Engineer: The starting design is an 85-residue minibinder: MAEIERQRAQVKELLQIISVYLPFSSPEDQAAARRLEEIIDDPGENALEELEALIAFFDENDYPDFADLAKAMLYLERRARRLAQ

Its target is hemerythrin from Brachyspira: MEEMVEITVRKGWIKWEERFKTGYKRIDNQHKELVNIINDLYETGVKGDIGDEEVQKAFKEIVKRTIDYATYHFAYEEKIMSAINYSAAKDHISKHRSFSLKIVDEVNSYERGDDLVIKDFITFLKDWLLNHIVLEDKKFIAEVKTTLAKMYEEEMN

Computed backbone of the complex, before any changes:
């Protein structure tokens, strides 16, 4: 018997709050996993000794996890947006792309030896993710529900 | 009827997207989602009663996304039957 893995947010820098819930479990689980990954970045990059080579290696691996998981998550949402012809899909996808490009730019800057302020980068990831969940993803899910609810209106007619 | 068929296809596409990782759920959850897909493809005489049971199942098991799809299908089937009489 296989059970769906429920994602819980581990104790860490960012705490999961009810206001982040969209109500759709798959989306909410993906958001919780992104929060967990950002908490791992904070633990390694801010609380860890980033001058240490082992810590740097771990930090870079977690940054890769961030990129990979965000890419997966955005593709999942974008499939749903296409399925409902989401009215603000272009704008929402543009925000996904801008975020992905920002991460790549920051990683390239770090690898060139530019003075990247690790805490500022991780804070940007947190602020972007939480704002995107509250402002953009909840609107997107609300339109999914509205699209389905319009089927009730056509029944009444 | 063409609009009802378009809406059924939309519900089916959404169901397929949200079901991608369902193999990691319980056999009972998998069976419910499969049954919903079967009803979308070919509603039987008892489709309305089955859809009501699926809605209750998904609500009780905290799957509001699946519940929303099952409810949409219930109303689409009611409308299809009304137009066909």
């Amino acid at each position: 018997m296989e059970e769906m893995v429920e994602i819980t947010v581990r104790k860490g820098w960012i705490k999961w709050e009810e206001r982040f819930k969209t109500g759709y479990k798959r989306i909410d689980n993906q958001h919780k996993e992104l929060v967990n990954i950002i908490n791992d970045l904070y633990e390694t990059g801010v609380k860890g000794d980033i001058g240490d080579e082992e810590v740097q290696k771990a930090f870079k691996e977690i940054v890769k996890r961030t990129i990979d998981y965000a890419t997966y998550h955005f593709a999942y949402e974008e499939k749903i947006m296409s399925a409902i012809n989401y009215s603000a899909a272009k704008d929402h996808i543009s925000k996904h792309r801008s975020f992905s490009l920002k991460i790549v730019d920051e990683v390239n800057s770090y690898e060139r030896g530019d003075d990247l302020v690790i805490k500022d980068f991780i804070t940007f990831l947190k602020d972007w993710l939480l704002n995107h969940i509250v402002l953009e993803d909840k609107k997107f899910i609300a339109e999914v529900k509205t699209t389905l609810a319009k089927m009730y209106e056509e029944e009444m007619n | 009827m063409a609009e009802i068929e378009r809406q059924r296809a939309q519900v089916k596409e959404l169901l397929q997207i949200i079901s991608v990782y369902l193999p990691f759920s319980s056999p009972e959850d998998q069976a419910a989602a499969r049954r919903l897909e079967e009803i979308i493809d070919d509603p039987g005489e008892n489709a309305l009663e089955e859809l009501e049971a699926l809605i209750a199942f998904f609500d009780e098991n905290d799957y509001p996304d699946f519940a929303d799809l099952a409810k949409a299908m219930l109303y689409l089937e009611r409308r299809a039957r009304r137009l066909a009489q």

How do they fit together?

Analyst: The binder's first helix lies against target Ile80, Ala83, Ile84 and Met151. Its fourth helix meets target Tyr24, Leu148, Met151 and Tyr152, while its loops reach target Lys25 and Arg26. Every structure and outcome here is computed, with no experimental confirmation.

Engineer: Binder Leu14, in the first helix, rests on target Ala83 and Ile84. What does Leu14Lys do to binding?

Analyst: Decline, and the predicted drop is large. No reliable pose emerges, probably because a charge is poorly tolerated against this nonpolar patch.

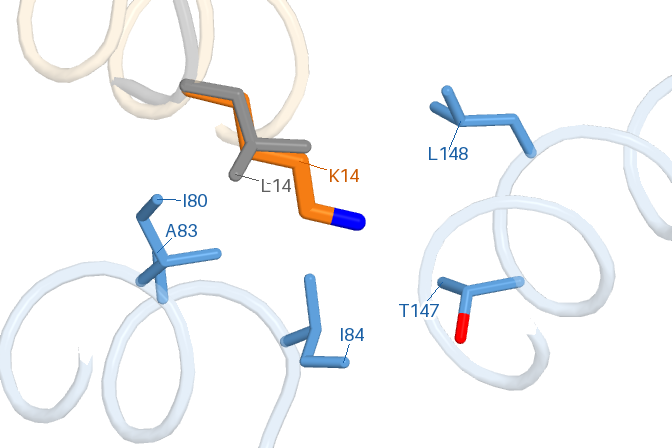
Leu14Lys is overlaid on the earlier pose, with the old side chain gray, the new one orange, and target Ile80, Ala83 and Ile84 blue. Here and below, any dashes link polar atoms that lie close in one sampled model; the text follows the consensus of the predictions, so the two can differ.

Engineer: Binder Asp65, in the fourth helix, touches target Tyr24. Does Asp65Met outperform the running best, still the starting design?

Analyst: No, it is predicted to underperform. Its placement is uncertain, but the loss suggests that the acidic group is useful here.

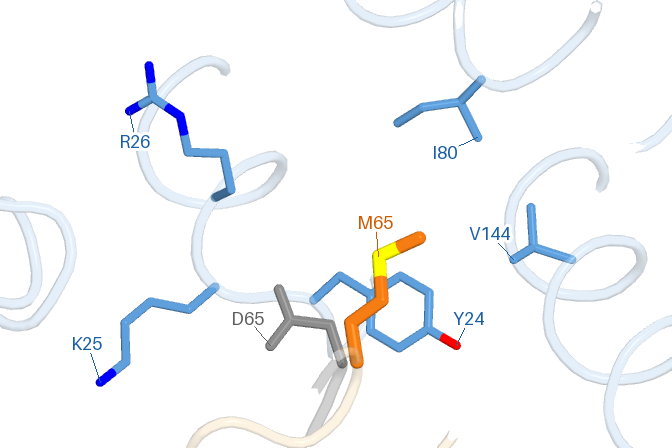
Asp65Met is shown with target Tyr24, Lys25 and Arg26.

Engineer: Binder loop residue Phe24 grazes target Glu2, Glu3 and Val5. Phe24Glu would impair recognition. True?

Analyst: Not true; predicted recognition improves, and the mutation is carried forward. Glutamate only brushes target Glu3 and Met4, and binder Tyr21 loses its hydrogen bond to target Tyr72, so the contacts don't explain the gain.

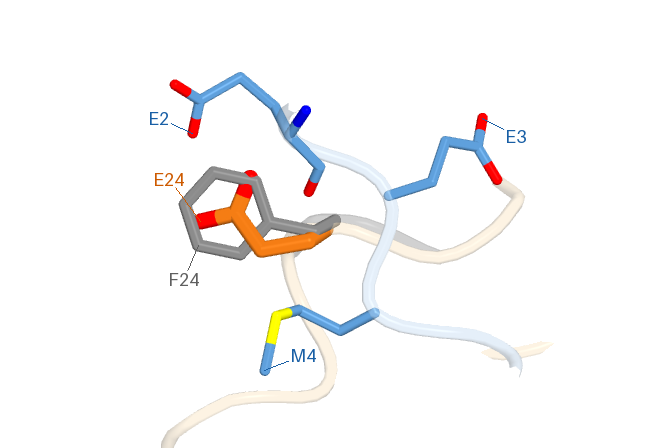
Phe24Glu is shown with target Glu2, Glu3 and Met4.

Engineer: Back to binder Asp65, against target Tyr24. Does binding rise after Asp65Glu?

Analyst: Yes, predicted binding rises, giving a new running best. Glutamate lies against target Tyr24 and Lys25 and hydrogen-bonds to the backbone of Lys25 and Arg26. Its extra methylene probably brings the carboxylate within reach of the start of that target helix, where free backbone NH groups welcome a negative charge.

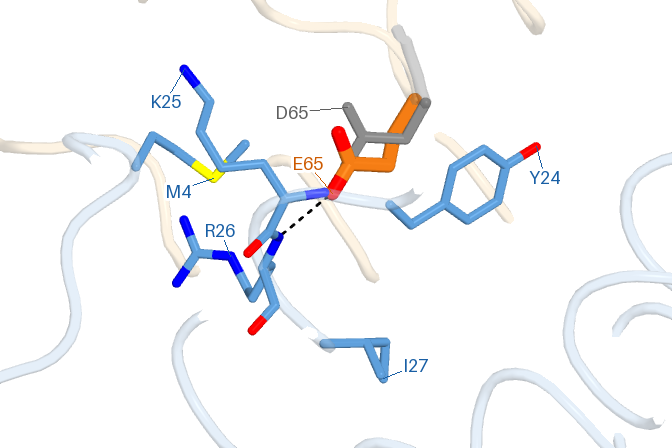
Asp65Glu is shown with target Tyr24, Lys25 and Arg26.

Engineer: Binder Leu76, in the fourth helix, sits against target Met151. Leu76Tyr: gain, loss, or wash?

Analyst: A large predicted loss. Tyrosine hardly meets that methionine, suggesting that its rigid ring cannot fit where leucine does.

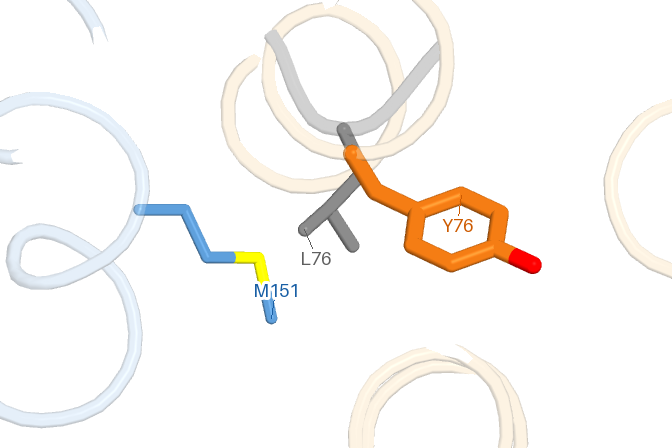
Leu76Tyr is shown with target Met151.

Engineer: Binder Asn61, in the third helix, skims target Lys25. How does binding shift, if at all, with Asn61Leu?

Analyst: It doesn't shift appreciably in the prediction, so asparagine stays. Leucine touches target Met4 and its backbone hydrogen-bonds to target Lys25, apparently for little net benefit.

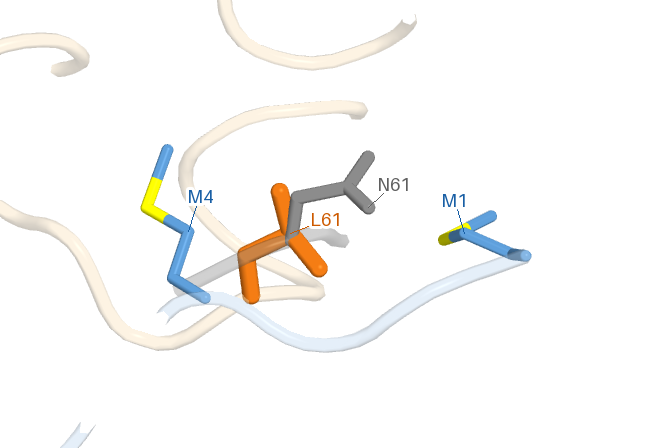
Asn61Leu is shown with target Met1 and Met4.

Engineer: Binder Glu65 holds the backbone of target Lys25 and Arg26, while binder Lys71, along the same helix, leans on target Tyr152. A verdict on Glu65Gln with Lys71Arg?

Analyst: Decline, predicted to be steep. Glutamine keeps only its contact with target Tyr24, and arginine finds no steady partner. The lost hydrogen bonds are a plausible cause, but this round cannot separate the mutations.

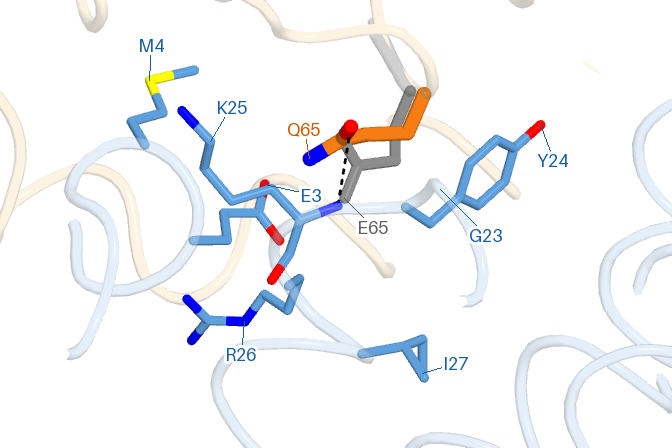
Glu65Gln is shown with target Tyr24, Lys25 and Arg26.

Engineer: Binder Ala72, in the fourth helix, nestles against target Leu148. Does Ala72Leu outperform the running best?

Analyst: No, it underperforms badly in the prediction, with no dependable pose. The helices probably sit too close here to admit leucine.

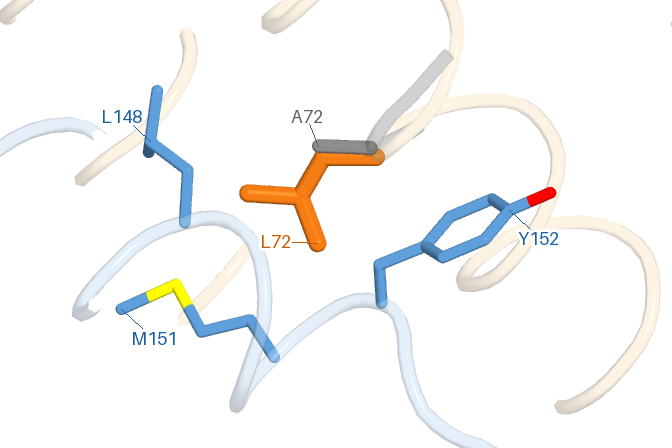
Ala72Leu is shown with target Leu148, Met151 and Tyr152.

Engineer: Now Glu65Gln alone, replacing the glutamate bonded to target Lys25 and Arg26. It would impair recognition. True?

Analyst: True, predicted recognition is severely impaired. Glutamine still touches target Tyr24 but loses the backbone hydrogen bonds. Since it matches glutamate in length, the charge seems to matter as well as the reach.

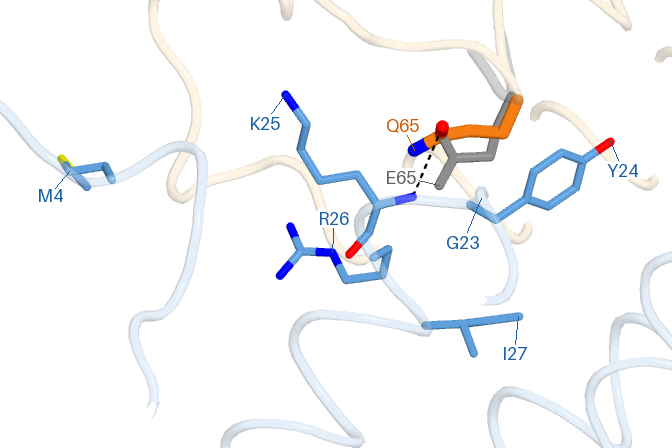
Glu65Gln is shown with target Gly23, Tyr24, Lys25 and Arg26.

Engineer: Binder Asp68, in the fourth helix, touches and hydrogen-bonds to target Tyr24. Does binding rise after Asp68Phe?

Analyst: No, predicted binding falls sharply. The ring meets target Lys145 instead. Phenylalanine's side chain cannot supply the hydrogen bond, which likely contributes to the loss.

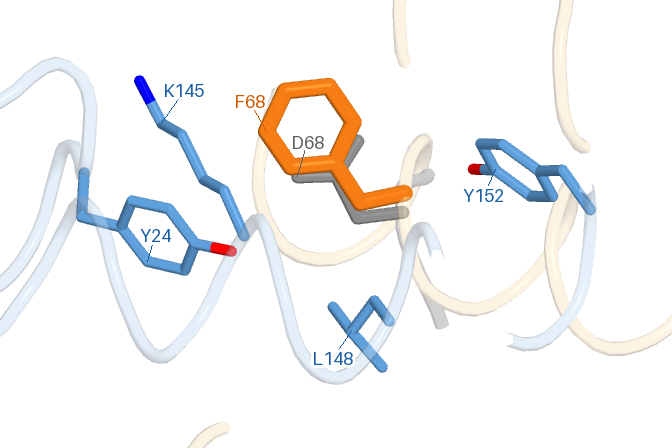
Asp68Phe is shown with target Tyr24, Lys145 and Leu148.

Engineer: In the binder's first helix, Gln10 hydrogen-bonds to the backbone of target Ala83, and Glu13 rests on that same alanine. Gln10Gly with Glu13Gly: gain, loss, or wash?

Analyst: A heavy predicted loss. Neither glycine keeps a steady contact, and glycine's flexibility may also loosen the helix. Each mutation's share is unknown.

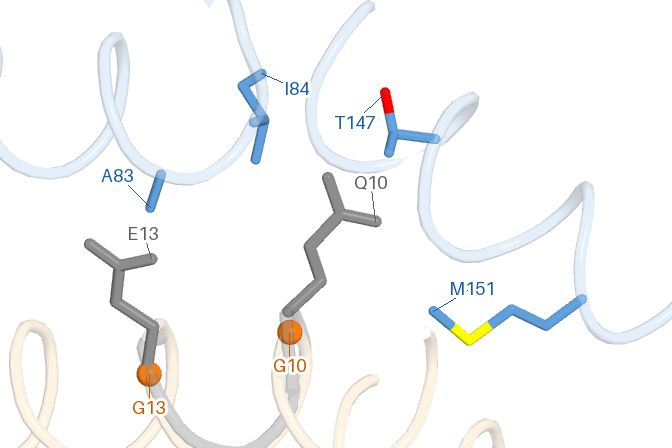
Gln10Gly and Glu13Gly are shown with target Ala83, Ile84 and Met151.

Engineer: Binder Ile18, in the first helix, just grazes target Arg26 and Tyr76. Binder loop residue Tyr21 lies against both and against target Tyr72, with a backbone hydrogen bond to that arginine. How does binding shift with Ile18Met plus Tyr21Asp?

Analyst: Predicted binding shifts far upward, and both join the running best. Methionine settles against target Tyr24 and Ile80, and the backbones of binder Met18 and Val20 hydrogen-bond to target Arg26. Aspartate makes only glancing contact. Flexible methionine may fill the nonpolar space better, and an acid may suit the nearby arginine, but neither effect is isolated.

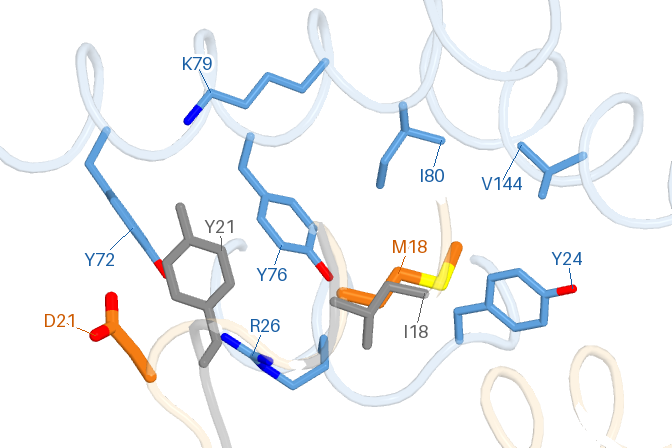
Ile18Met and Tyr21Asp are shown with target Tyr24, Arg26, Tyr72 and Ile80.

Engineer: Binder Glu65 still bonds to the backbone of target Lys25 and Arg26. A verdict on Glu65Lys?

Analyst: Decline, by a wide predicted margin. Those bonds vanish, and binder Leu14 and Met18 lose their packing against target Ile80. A positive charge probably suits this helix end poorly, and a new salt bridge from binder Asp21 to target Arg26 does not compensate.

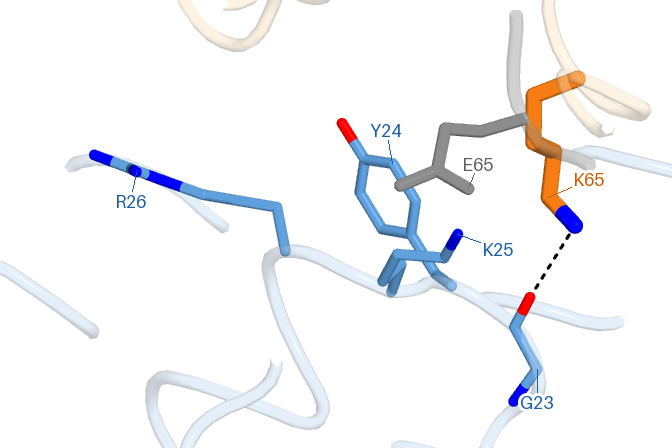
Glu65Lys is shown with target Tyr24, Lys25 and Arg26.

Engineer: Binder loop residue Ser26 lightly brushes target Glu3 and Val5. Does Ser26Leu outperform the running best?

Analyst: No, they are predicted to perform alike, so serine stays. Leucine rests on target Val5, but this loop contact may be too peripheral to matter.

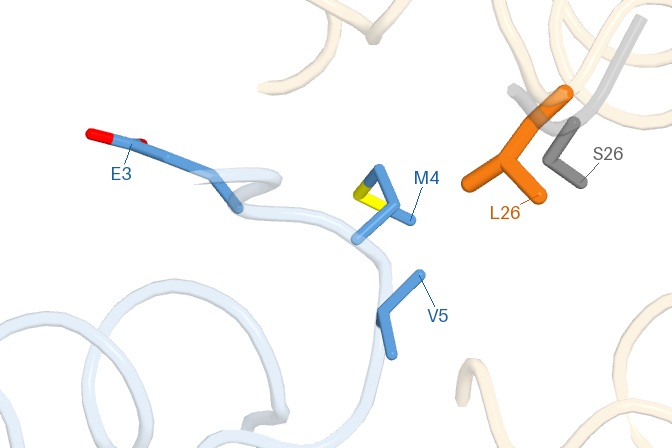
Ser26Leu is shown with target Glu3, Met4 and Val5.

Engineer: Binder loop residue Val20 bonds through its backbone to target Arg26, and binder Tyr75, in the fourth helix, lies on target Tyr152. Val20Ala with Tyr75Gly would impair recognition. True?

Analyst: Not true; predicted recognition improves, and both are kept. Alanine retains the bond, while glycine scarcely reaches the target. Binder Pro23, Glu24 and Asp68 gain contacts with target Arg26, Ile7 and Leu148, respectively. Less bulk may let the binder settle better, though either mutation could be responsible.

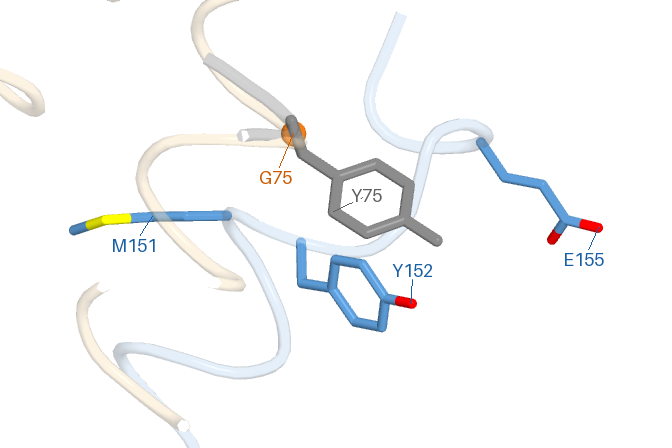
Tyr75Gly is shown with target Met151, Tyr152 and Glu155.

Engineer: Binder Gly75 only skims target Met151 and Tyr152, while binder Glu65 keeps its bonds to the target backbone. Does binding rise after Glu65Asp with Gly75Leu?

Analyst: No, it falls steeply in the prediction. Leucine reaches target Tyr152, but aspartate loses the bonds to target Lys25 and Arg26. The earlier comparison of these acids points to the shorter side chain, although leucine may contribute.

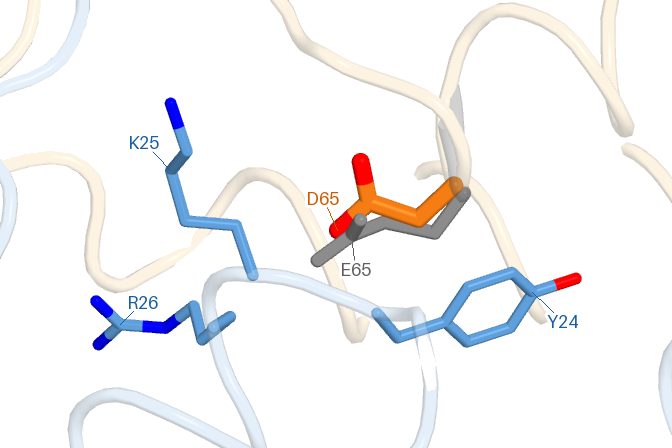
Glu65Asp is shown with target Tyr24, Lys25 and Arg26.

Engineer: Binder Leu69, in the fourth helix, presses on target Leu148, a turn from the glutamate holding target Lys25 and Arg26. Glu65Tyr with Leu69Ala: gain, loss, or wash?

Analyst: A large predicted loss. The pose shifts, with tyrosine spreading over target Gly23, Tyr24, Ile141, Val144 and Lys145. Alanine hardly reaches target Leu148, and binder Leu14 leaves target Ala83 and Ile84. The new contacts apparently cannot replace the anchors that this pair disturbs.

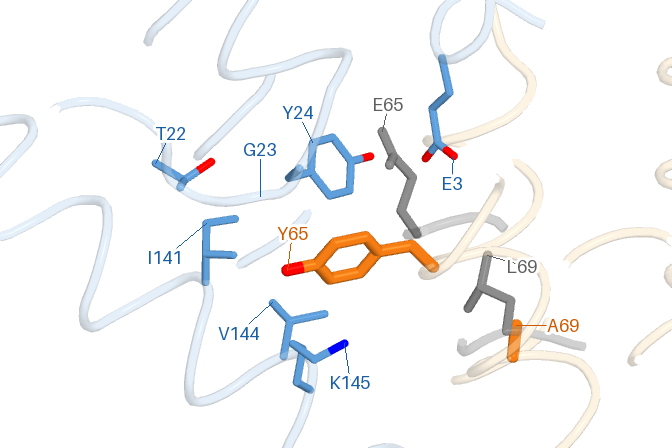
Glu65Tyr and Leu69Ala are shown with target Tyr24, Ile141, Val144 and Lys145.

Engineer: Binder loop residue Glu24 now touches target Ile7. How does binding shift, if at all, with Glu24Pro?

Analyst: Predicted binding stays about level, so glutamate remains. Proline has no steady target contact, which hints that the earlier gain here owes more to removing phenylalanine than to adding glutamate.

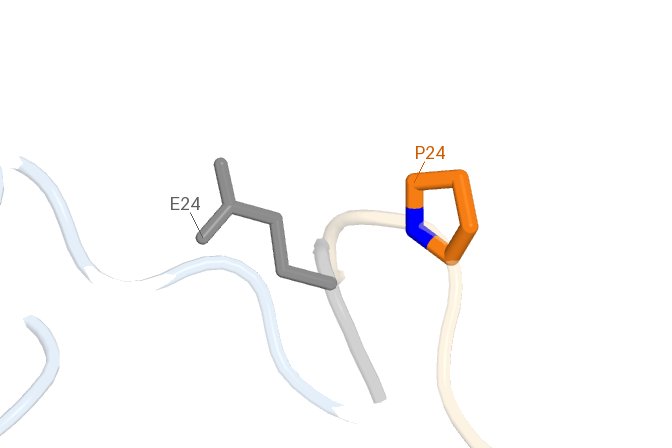
Glu24Pro is shown with the old binder overlaid on the new pose and no target residue close enough to draw.

Engineer: Which design ranks best overall?

Analyst: The one carrying Ile18Met, Val20Ala, Tyr21Asp, Phe24Glu, Asp65Glu and Tyr75Gly. Its interface is confidently modelled, and it is predicted to bind far better than the start: MAEIERQRAQVKELLQIMSADLPESSPEDQAAARRLEEIIDDPGENALEELEALIAFFDENDYPEFADLAKAMLGLERRARRLAQ

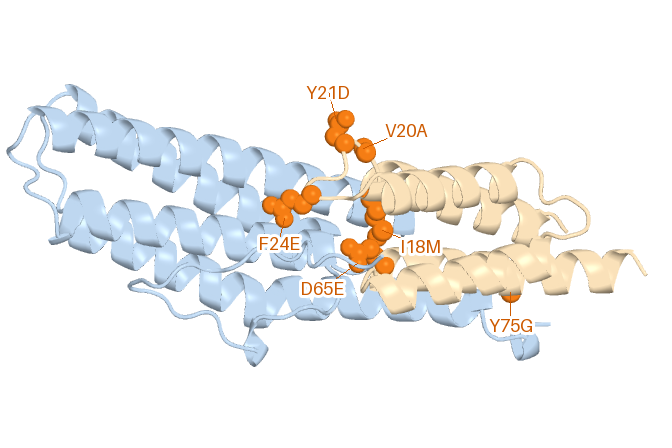
The final complex shows the target in pale blue, the binder in pale orange, and side chains that differ from the start as orange spheres.

Engineer: What does this target want from a binder?

Analyst: The predictions most clearly favor glutamate at binder position 65, with the charge and length to reach the backbone of target Lys25 and Arg26, and a hydrogen-bonding Asp68 against target Tyr24.

They also favor closely fitted nonpolar side chains: binder Leu14 on target Ile80, Ala83 and Ile84, a small binder Ala72 on target Leu148, and binder Leu76 on target Met151. On the binder, Met18 with Asp21, Ala20 with Gly75, and Gln10 with Glu13 are supported only as pairs, while positions 24, 26 and 61 tolerate some variation.

The changes to avoid in the binder, by these predictions, are replacing Glu65, a positive charge at 14, extra bulk at 72, aromatic rings at 68 or 76, and paired glycines in the first helix.